Interviewer: What is the target, and where does the binder sit?

Designer: The target is the 5'-nucleotidase SurE from Treponema pallidum. A 63-residue minibinder is modelled against strands near its C-terminus and the helical surface beside them. Every structure and outcome here is a computed prediction, with no laboratory measurement behind it.

Interviewer: The target sequence is: MRILLTNDDGYQAAGIRALHAALKAAPEGYEVTVVAPDRDRSAVSHGITTLEPVTVKEVEPGIWSCSGTPVDCVNRALRQVCVGTPPDVVVSGINEGENLGTDIVFSGTVAAARQAVMYGIAGIAASLLPVSDFGTGCRFQALARFVARHVRALAALSSEDVLVNINARSAQAYARACYARVASSDI

The starting binder is: SWREFLASLGVKGVLALTIILDEDDDDDDEVVTVAVVTNEDGDEFRITITFNDDNKATYEVEQ

Predicted starting complex, target first:
């Protein structure tokens, strides 16, 4: 299974690094490619770059920086980095901050998953809700493990017209989903 | 099928299936989520999604 990772926080952000590590450690032997922004691109919605070139650069084996938006990252991955070997799923995250309700329309994290679905590729977005934790920092590892454990099942819930949007509270482990909702992701 | 069910809801454009995860009290072999969806006619559907250890999901629809 080929997995494309992206985000809107940038390729060095803790959330995507945790997700990459968890997927690489999975016994299924996933083929993981990262194409992510060179800097934070929060709140760009489904923006694309049209006035200047979008460039990609391999900064580590299988990890690429992109000069554009999260959607530009998906487009460059499909047209340059993964030509002839398209991903089976795009996973965008893990975002520091929730993407719920009307925020889904404006989220670069969700927009990357939407772009994948528009290309007929499974799309998953993952976000960690900001909570104040005493001395614990952000707990990306638990959600990263959940996604890595279930990525095939999550991708199967995605279709030509459905992206999967995961939001998690900070926790040590996740055993149950508390709530799910189906809604339009478009304006 | 799952795809056919979602299409029957009559929602246009790209849908977001939003799943909210929270910590559970250590009963941790399966992840179960319940979605409530409403079609264009106002009918409500309950969807139970179970994430299994085999990296697969199953679903049940209850109206």
């Amino acid at each position: 299974m080929r997995i494309l990772l992206t985000n809107d926080d940038g390729y060095q952000a803790a959330g995507i690094r945790a997700l990459h590590a968890a997927l690489k450690a999975a016994p299924e032997g996933y083929e993981v490619t990262v194409v992510a922004p060179d800097r934070d691109r929060s709140a760009v919605s489904h923006g694309i770059t049209t006035l200047e070139p979008v460039t990609v650069k391999e900064v580590e084996p299988g990890i690429w920086s992109c000069s554009g938006t999260p959607v530009d990252c998906v487009n460059r991955a499909l047209r340059q980095v993964c030509v002839g070997t398209p991903p089976d799923v795009v996973v965008s995250g893990i975002n520091e901050g929730e993407n719920l309700g009307t925020d889904i329309v404006f989220s670069g994290t969700v927009a990357a998953a939407r772009q994948a679905v528009m290309y007929g590729i499974a799309g998953i977005a993952a976000s960690l809700l900001p909570v104040s934790d005493f001395g614990t920092g952000c707990r990306f590892q638990a959600l990263a493990r959940f996604v890595a454990r279930h990525v095939r099942a999550l991708a199967a819930l995605s279709s030509e017209d459905v992206l999967v949007n995961i939001n998690a509270r900070s926790a040590q482990a996740y055993a149950r989903a508390c709530y799910a909702r189906v809604a339009s992701s478009d304006i | 099928s799952w795809r056919e069910f979602l299409a029957s809801l009559g929602v246009k454009g790209v849908l977001a299936l939003t799943i909210i995860l929270d910590e559970d009290d250590d009963d941790d072999d399966e992840v179960v989520t319940v979605a409530v969806v409403t079609n264009e006619d106002g009918d409500e559907f309950r969807i139970t999604i179970t994430f299994n250890d085999d990296n697969k999901a199953t679903y049940e629809v209850e109206q």

What happens with Leu6Phe + Ile20Leu + Phe51Asn in the binder?

Designer: Leu6 rests on target Val162, while Ile20 meets target Leu100 and Tyr179. Phe51 lies against a helical patch of the target formed by His150, Ala153, Leu154 and Leu157. The variant is predicted to be harmful. It has no reliable placement, possibly because asparagine cannot cover that largely nonpolar patch, though any of the swaps could contribute.

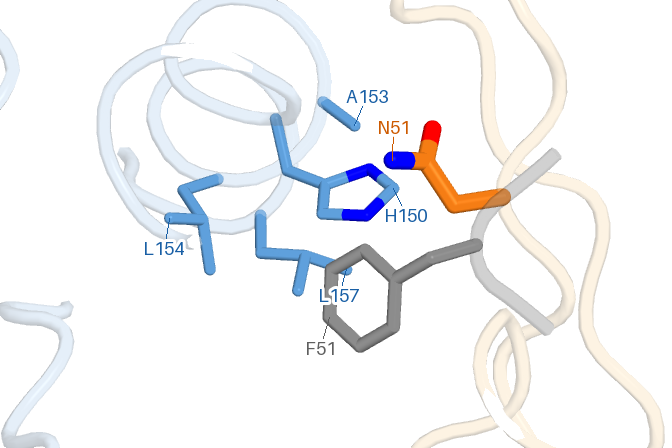
Phe51Asn, laid onto the earlier pose, with the old side chain gray, the new one orange, and target His150, Ala153, Leu154 and Leu157 blue. Dashes in these pictures mark polar contacts in a single prediction; the text follows the consensus of the predictions, so the two can differ.

Interviewer: And Phe51Tyr alone?

Designer: This adds a hydroxyl to the ring on that same patch. It is predicted to destabilize the complex, and the binder's position becomes uncertain. I infer that the site accommodates the extra length or polarity poorly.

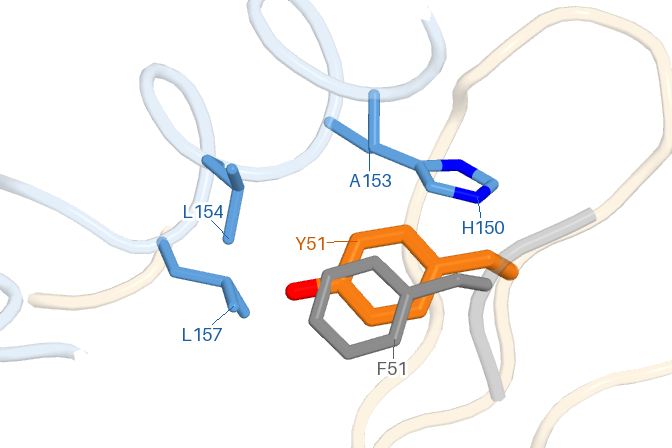
Phe51Tyr, laid onto the earlier pose, beside target His150, Ala153, Leu154 and Leu157.

Interviewer: What about Leu15Tyr + Lys56Met?

Designer: Leu15 touches target Val162 and Val182 and makes backbone hydrogen bonds to target Asp161 and Leu163. Lys56 only grazes target Ala153. The pair is predicted to be harmful, with no dependable contacts to read. Tyrosine may be too bulky between the valines, but its effect is not isolated.

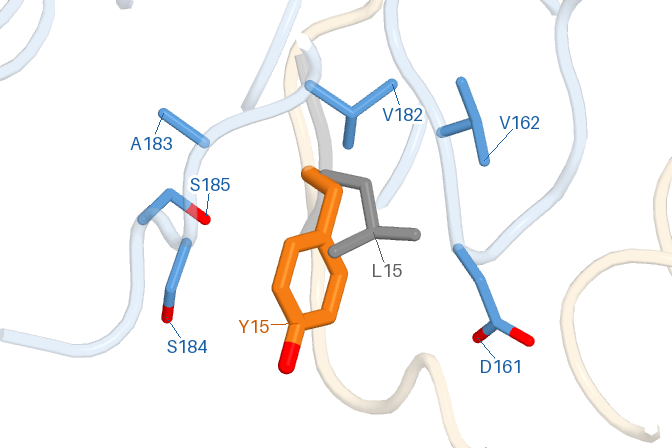
Leu15Tyr near target Asp161, Val162 and Val182.

Interviewer: How does Leu21Phe + Asp54Asn + Ala57Gln fare?

Designer: Leu21 nestles among target Phe146, Ile166, Ala168, Tyr174 and Ala177. Asp54 has no lasting contact, and Ala57 brushes target Ala153. These swaps are predicted to destabilize the complex. No clear binding mode emerges; perhaps the ring crowds the pocket that leucine fills.

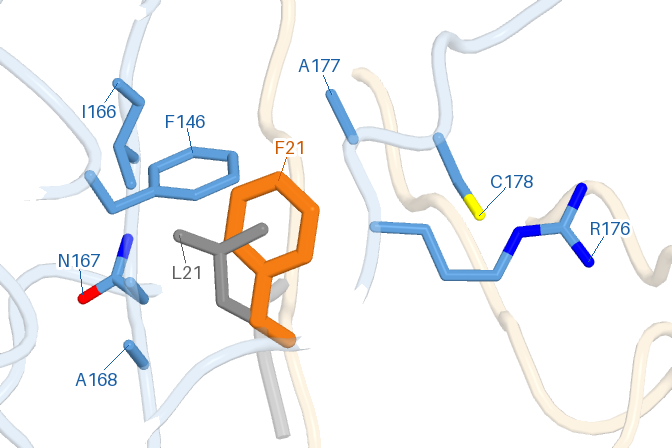
Leu21Phe among target Phe146, Ile166, Ala168 and Ala177.

Interviewer: What does Leu15Thr + Val37Thr do?

Designer: Both old side chains touch target Val182, and Leu15 also meets target Val162. The variant is predicted to be helpful and replaces the start as the incumbent, the design that further swaps build on. Thr15 retains backbone bonding to target Leu163 but loses leucine's packing, while Thr37 still meets target Val182. These contacts do not explain the gain.

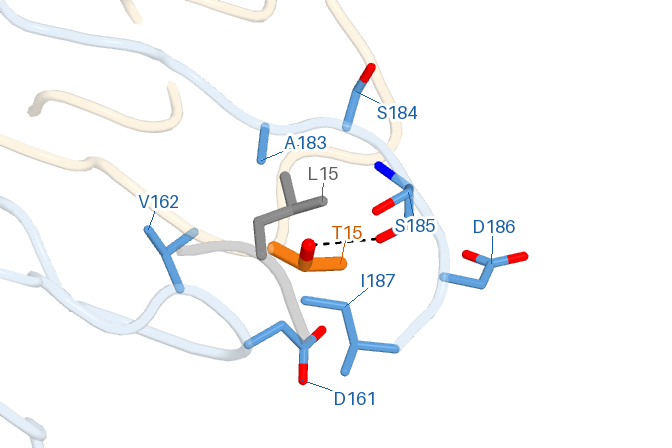
Leu15Thr near target Asp161, Val162 and Ala183.

Interviewer: And Leu21Gln + Glu30Asp?

Designer: Leu21 fills the pocket around target Phe146, whereas Glu30 just skims target Ala175. The prediction is harmful, with the docking unresolved. A plausible cost is burying a polar amide among hydrophobic side chains.

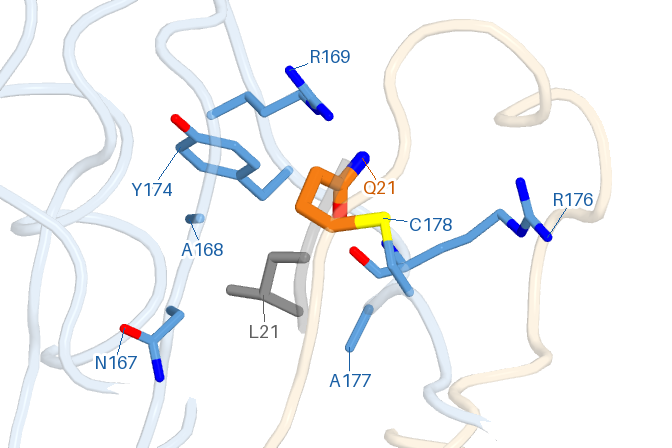
Leu21Gln beside target Ala168, Tyr174 and Ala177.

Interviewer: What about Leu17Glu + Leu21Ile + Val32Ile?

Designer: Leu17 touches target Leu157 and pairs its backbone with target Leu163 and Asn165. Leu21 occupies its pocket, and Val32 bonds to the backbone of target Ala177. This set is predicted to destabilize the complex severely, leaving no trustworthy arrangement. Burying glutamate's charge could be costly, as could moving the branch point at binder position 21.

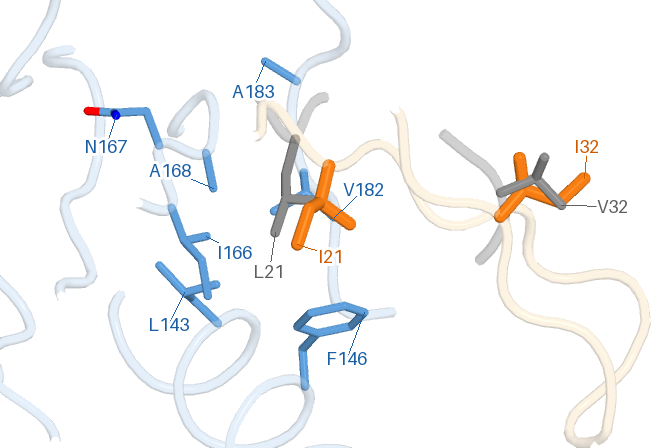
Leu21Ile + Val32Ile with target Leu143, Phe146, Ile166 and Val182.

Interviewer: How about Trp2Phe + Glu23Gly?

Designer: Trp2, in the binder's helix, leans on target Leu157, and Glu23, in a loop, on target Ala171. The pair is predicted to stabilize the complex, and both swaps are kept. Phe2 holds the leucine contact, Gly23 makes only glancing ones, and binder Arg3 shifts its salt bridge from target Glu160 to Asp161. Glycine may ease the turn, or the smaller ring may fit better.

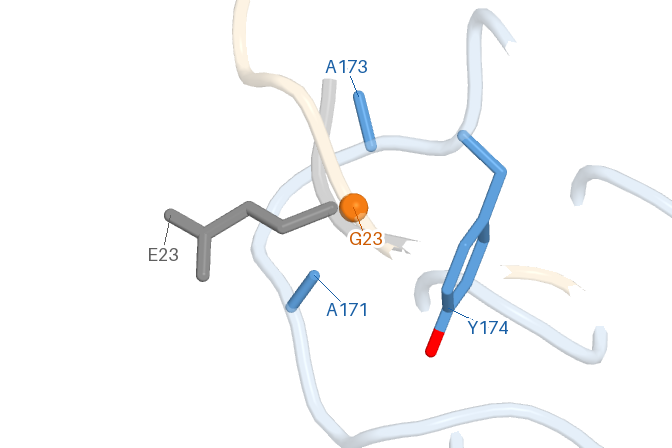
Glu23Gly near target Ala171, Ala173 and Tyr174.

Interviewer: What comes of Ala16Gln + Ile19Val + Asn52His?

Designer: Ala16 touches target Leu163 and pairs with target Ala183, while Ile19 pairs with target Asn165 and Asn167. Asn52 scarcely reaches target His150. Predicted to be helpful, this variant becomes the incumbent. Gln16 and Val19 preserve those contacts, and His52 forms a backbone hydrogen bond to target His150. Elsewhere, binder Asp24 bonds to target Ala173, and binder Asp27 forms a salt bridge with target Arg149. The benefit may come from several small adjustments.

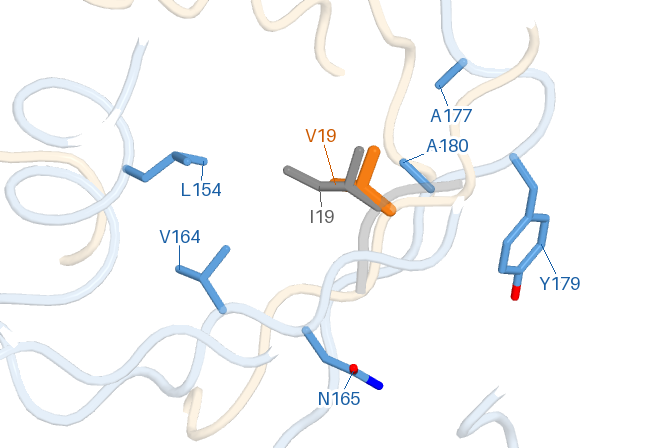
Ile19Val among target Leu154, Val164, Asn165 and Ala177.

Interviewer: And Val14Ala by itself?

Designer: Val14 sits in a loop against target Val162 and Val182. Trimming it is predicted to stabilize the complex, so alanine carries forward. Ala14 makes only faint contact, but binder Leu6 and Val36 now engage target Val182, and binder Val19 reaches target Ile166. Less bulk here probably lets other parts settle closer.

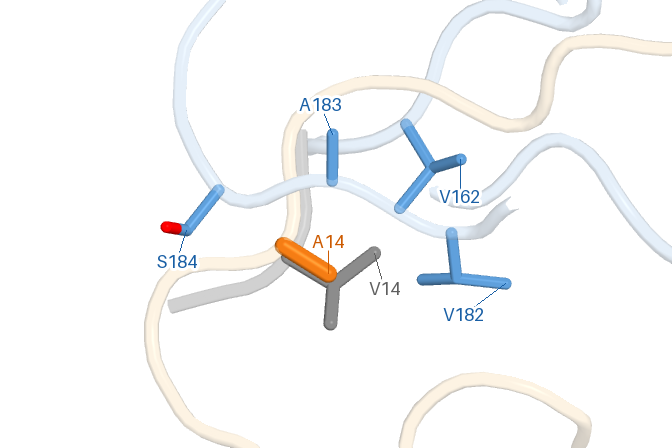
Val14Ala beside target Val162, Val182, Ala183 and Ser184.

Interviewer: What about Phe2Ile + Lys56Leu?

Designer: Phe2 spans target Leu157 and Val182, and Lys56 lies at the edge of target Ala153. The variant is predicted to be very harmful. Ile2 reaches only the leucine, Leu56 stays peripheral, and binder Ile20 loses its packing against target Leu100 and Cys178. The ring may help seat the binder, although neither swap is tested alone.

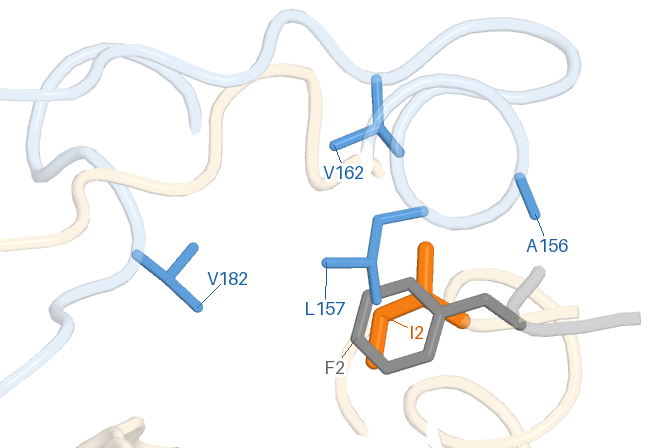
Phe2Ile near target Leu157, Val162 and Val182.

Interviewer: How does Leu21Asn + Phe51His + Lys56Phe turn out?

Designer: Leu21 holds the pocket, Phe51 covers the helical patch, and Lys56 grazes target Ala153. A large destabilization is predicted, and the binder finds no convincing position. Making two hydrophobic contacts more polar at once is the likely problem.

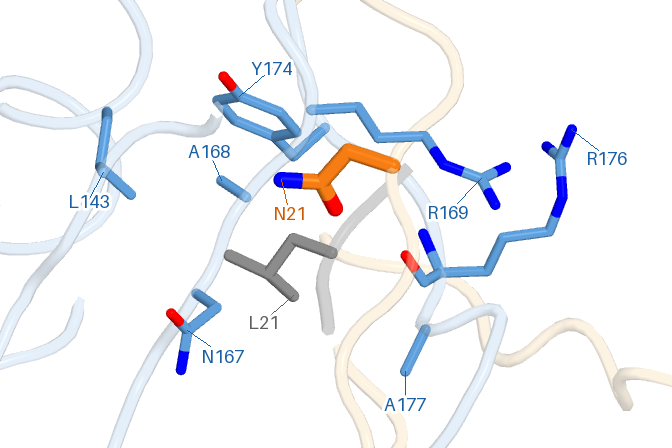
Leu21Asn, laid onto the earlier pose, near target Ala168, Tyr174 and Ala177.

Interviewer: And Thr18Glu + Asp22Gln + Val36Gln?

Designer: All three pair with the target's backbone. Thr18 also touches target Tyr179, and Asp22 forms a salt bridge with target Arg169. The combination is predicted to be harmless but no improvement, so the incumbent stays. Backbone pairing persists, and Glu18 gains a salt bridge to target Arg181 as Gln22 gives up the old one. Those changes may roughly cancel.

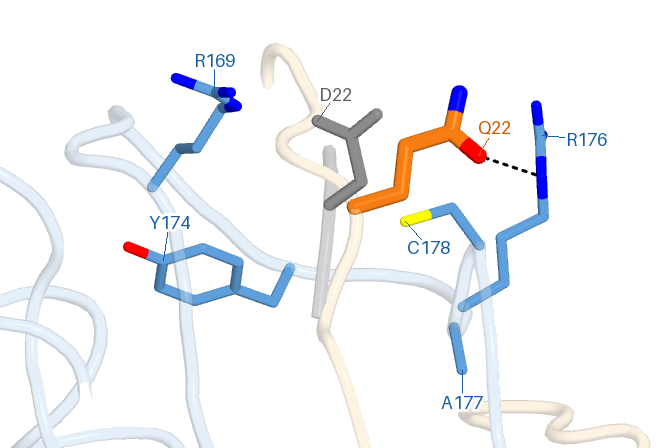
Asp22Gln beside target Arg169, Arg176 and Cys178.

Interviewer: What does Phe51Asn do alone?

Designer: The ring still covers target His150, Ala153, Leu154 and Leu157. Replacing it is predicted to be strongly harmful, and no reliable interface remains to inspect. Here the loss belongs to one swap, presumably because a short amide cannot supply the ring's broad nonpolar surface.

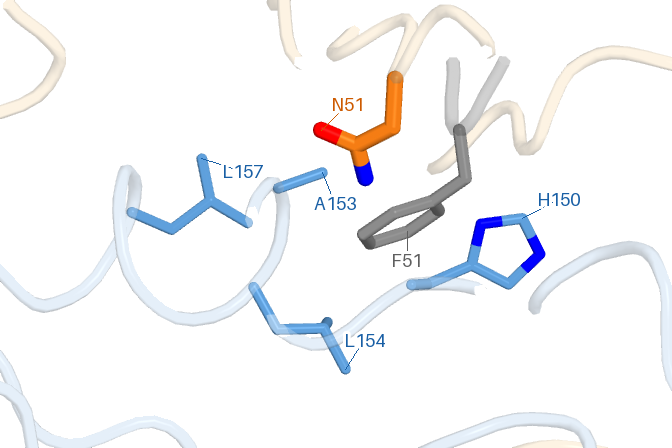
Phe51Asn with target His150, Ala153, Leu154 and Leu157.

Interviewer: How about Leu17Val + Phe51Lys?

Designer: Leu17 pairs with target Leu163 and Asn165, and Phe51 sits on its patch. This is predicted to destabilize the complex greatly, with the binder's placement in doubt. A charged, flexible lysine seems a poor substitute for the ring; valine's share is unknown.

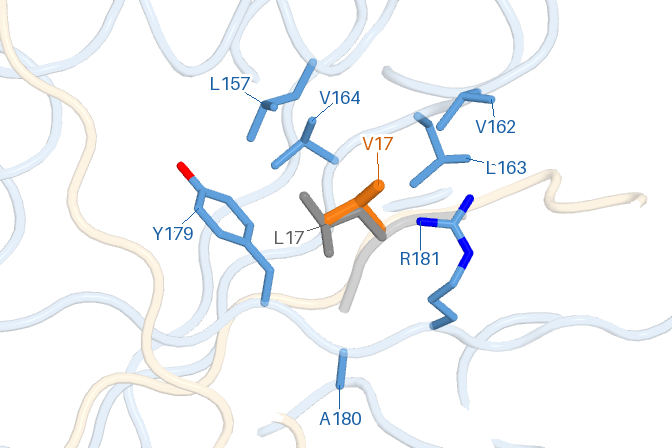
Leu17Val near target Leu157, Val162, Leu163 and Val164.

Interviewer: What happens with Thr33Ala + Asp53Leu + Lys56Thr?

Designer: Thr33 rests on target Ala177, loop residue Asp53 has no consistent partner, and Lys56 brushes target Ala153. The set is predicted to be helpful and joins the incumbent. Ala33 lightly meets target Ala177 and Ala180, Leu53 target Arg149, and Thr56 target Ala153. Such faint contacts leave the gain unexplained.

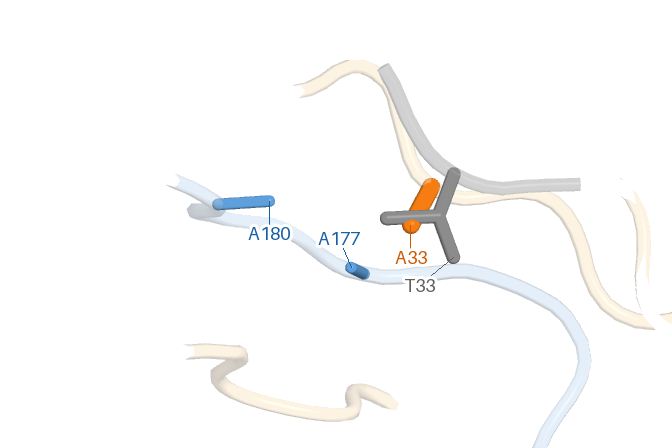
Thr33Ala beside target Ala177 and Ala180.

Interviewer: And Ala35Asp?

Designer: Ala35, on the binder's second strand, sits against target Ala180. The swap is predicted to be highly harmful. Asp35 gains hydrogen bonds to the backbone of target Arg181 and Val182, but binder Asp22 and Val32 lose backbone bonds to target Ala175, as does binder Val36 to target Ala180. The larger, charged side chain seems to make its own bonds at the expense of strand pairing.

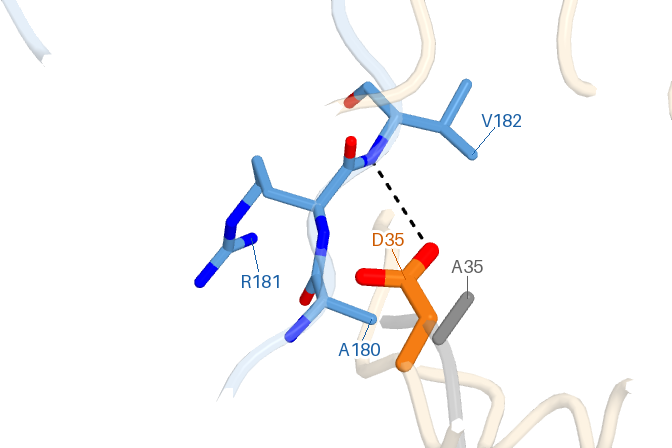
Ala35Asp against target Ala180, Arg181 and Val182.

Interviewer: What about Thr15Leu + Asp27Glu?

Designer: Thr15 pairs with target Leu163 and Ala183. Asp27, in a loop, forms a salt bridge with target Arg145 and also contacts target Arg149 and Ala173. The variant is predicted to stabilize the complex and is kept. Leu15 again meets target Val162 and Val182, Glu27 makes only slight contact, and binder Asp24 gains a salt bridge to target Arg176. Restored packing may help, but the opposite swap also belongs to a helpful pair, so the partner swaps or the changed surroundings could be responsible.

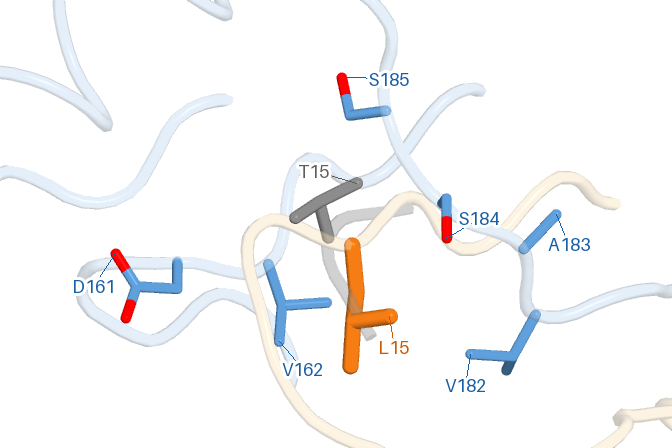
Thr15Leu near target Asp161, Val162 and Val182.

Interviewer: Which design comes out best overall?

Designer: That one, with a confidently modelled interface and a far more favorable prediction than the start. It carries Trp2Phe + Val14Ala + Ala16Gln + Ile19Val + Glu23Gly + Asp27Glu + Thr33Ala + Val37Thr + Asn52His + Asp53Leu + Lys56Thr.

Its sequence is: SFREFLASLGVKGALQLTVILDGDDDEDDEVVAVAVTTNEDGDEFRITITFHLDNTATYEVEQ

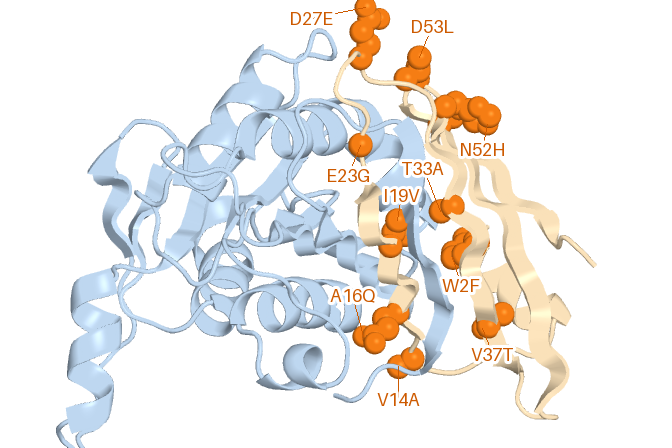
The final complex, with the target pale blue, the binder pale orange, and side chains that differ from the start as orange spheres.

Interviewer: So what does this target want from a binder?

Designer: The predictions favor backbone pairing supported by well-fitted hydrophobic side chains. Binder residues 15 to 22 pair with target strands on both sides, around target Leu163 to Arg169 and Arg176 to Ala183. The clearest side-chain preference is phenylalanine at binder position 51, where even tyrosine is disfavored. Leucine appears best for the pocket at binder position 21, and an aromatic ring at position 2, though that evidence comes from combined swaps.

Alanine is favored over valine at binder position 14 and over aspartate at 35, while 15 accepts leucine or threonine. Around this core, binder Asp22, Asp24 and Asp28 meet target arginines, and binder Asn55 hydrogen-bonds to the target's helical backbone. The predictions argue against polar or charged groups at the hydrophobic contacts, and against added bulk that disturbs strand pairing, even when it brings new hydrogen bonds.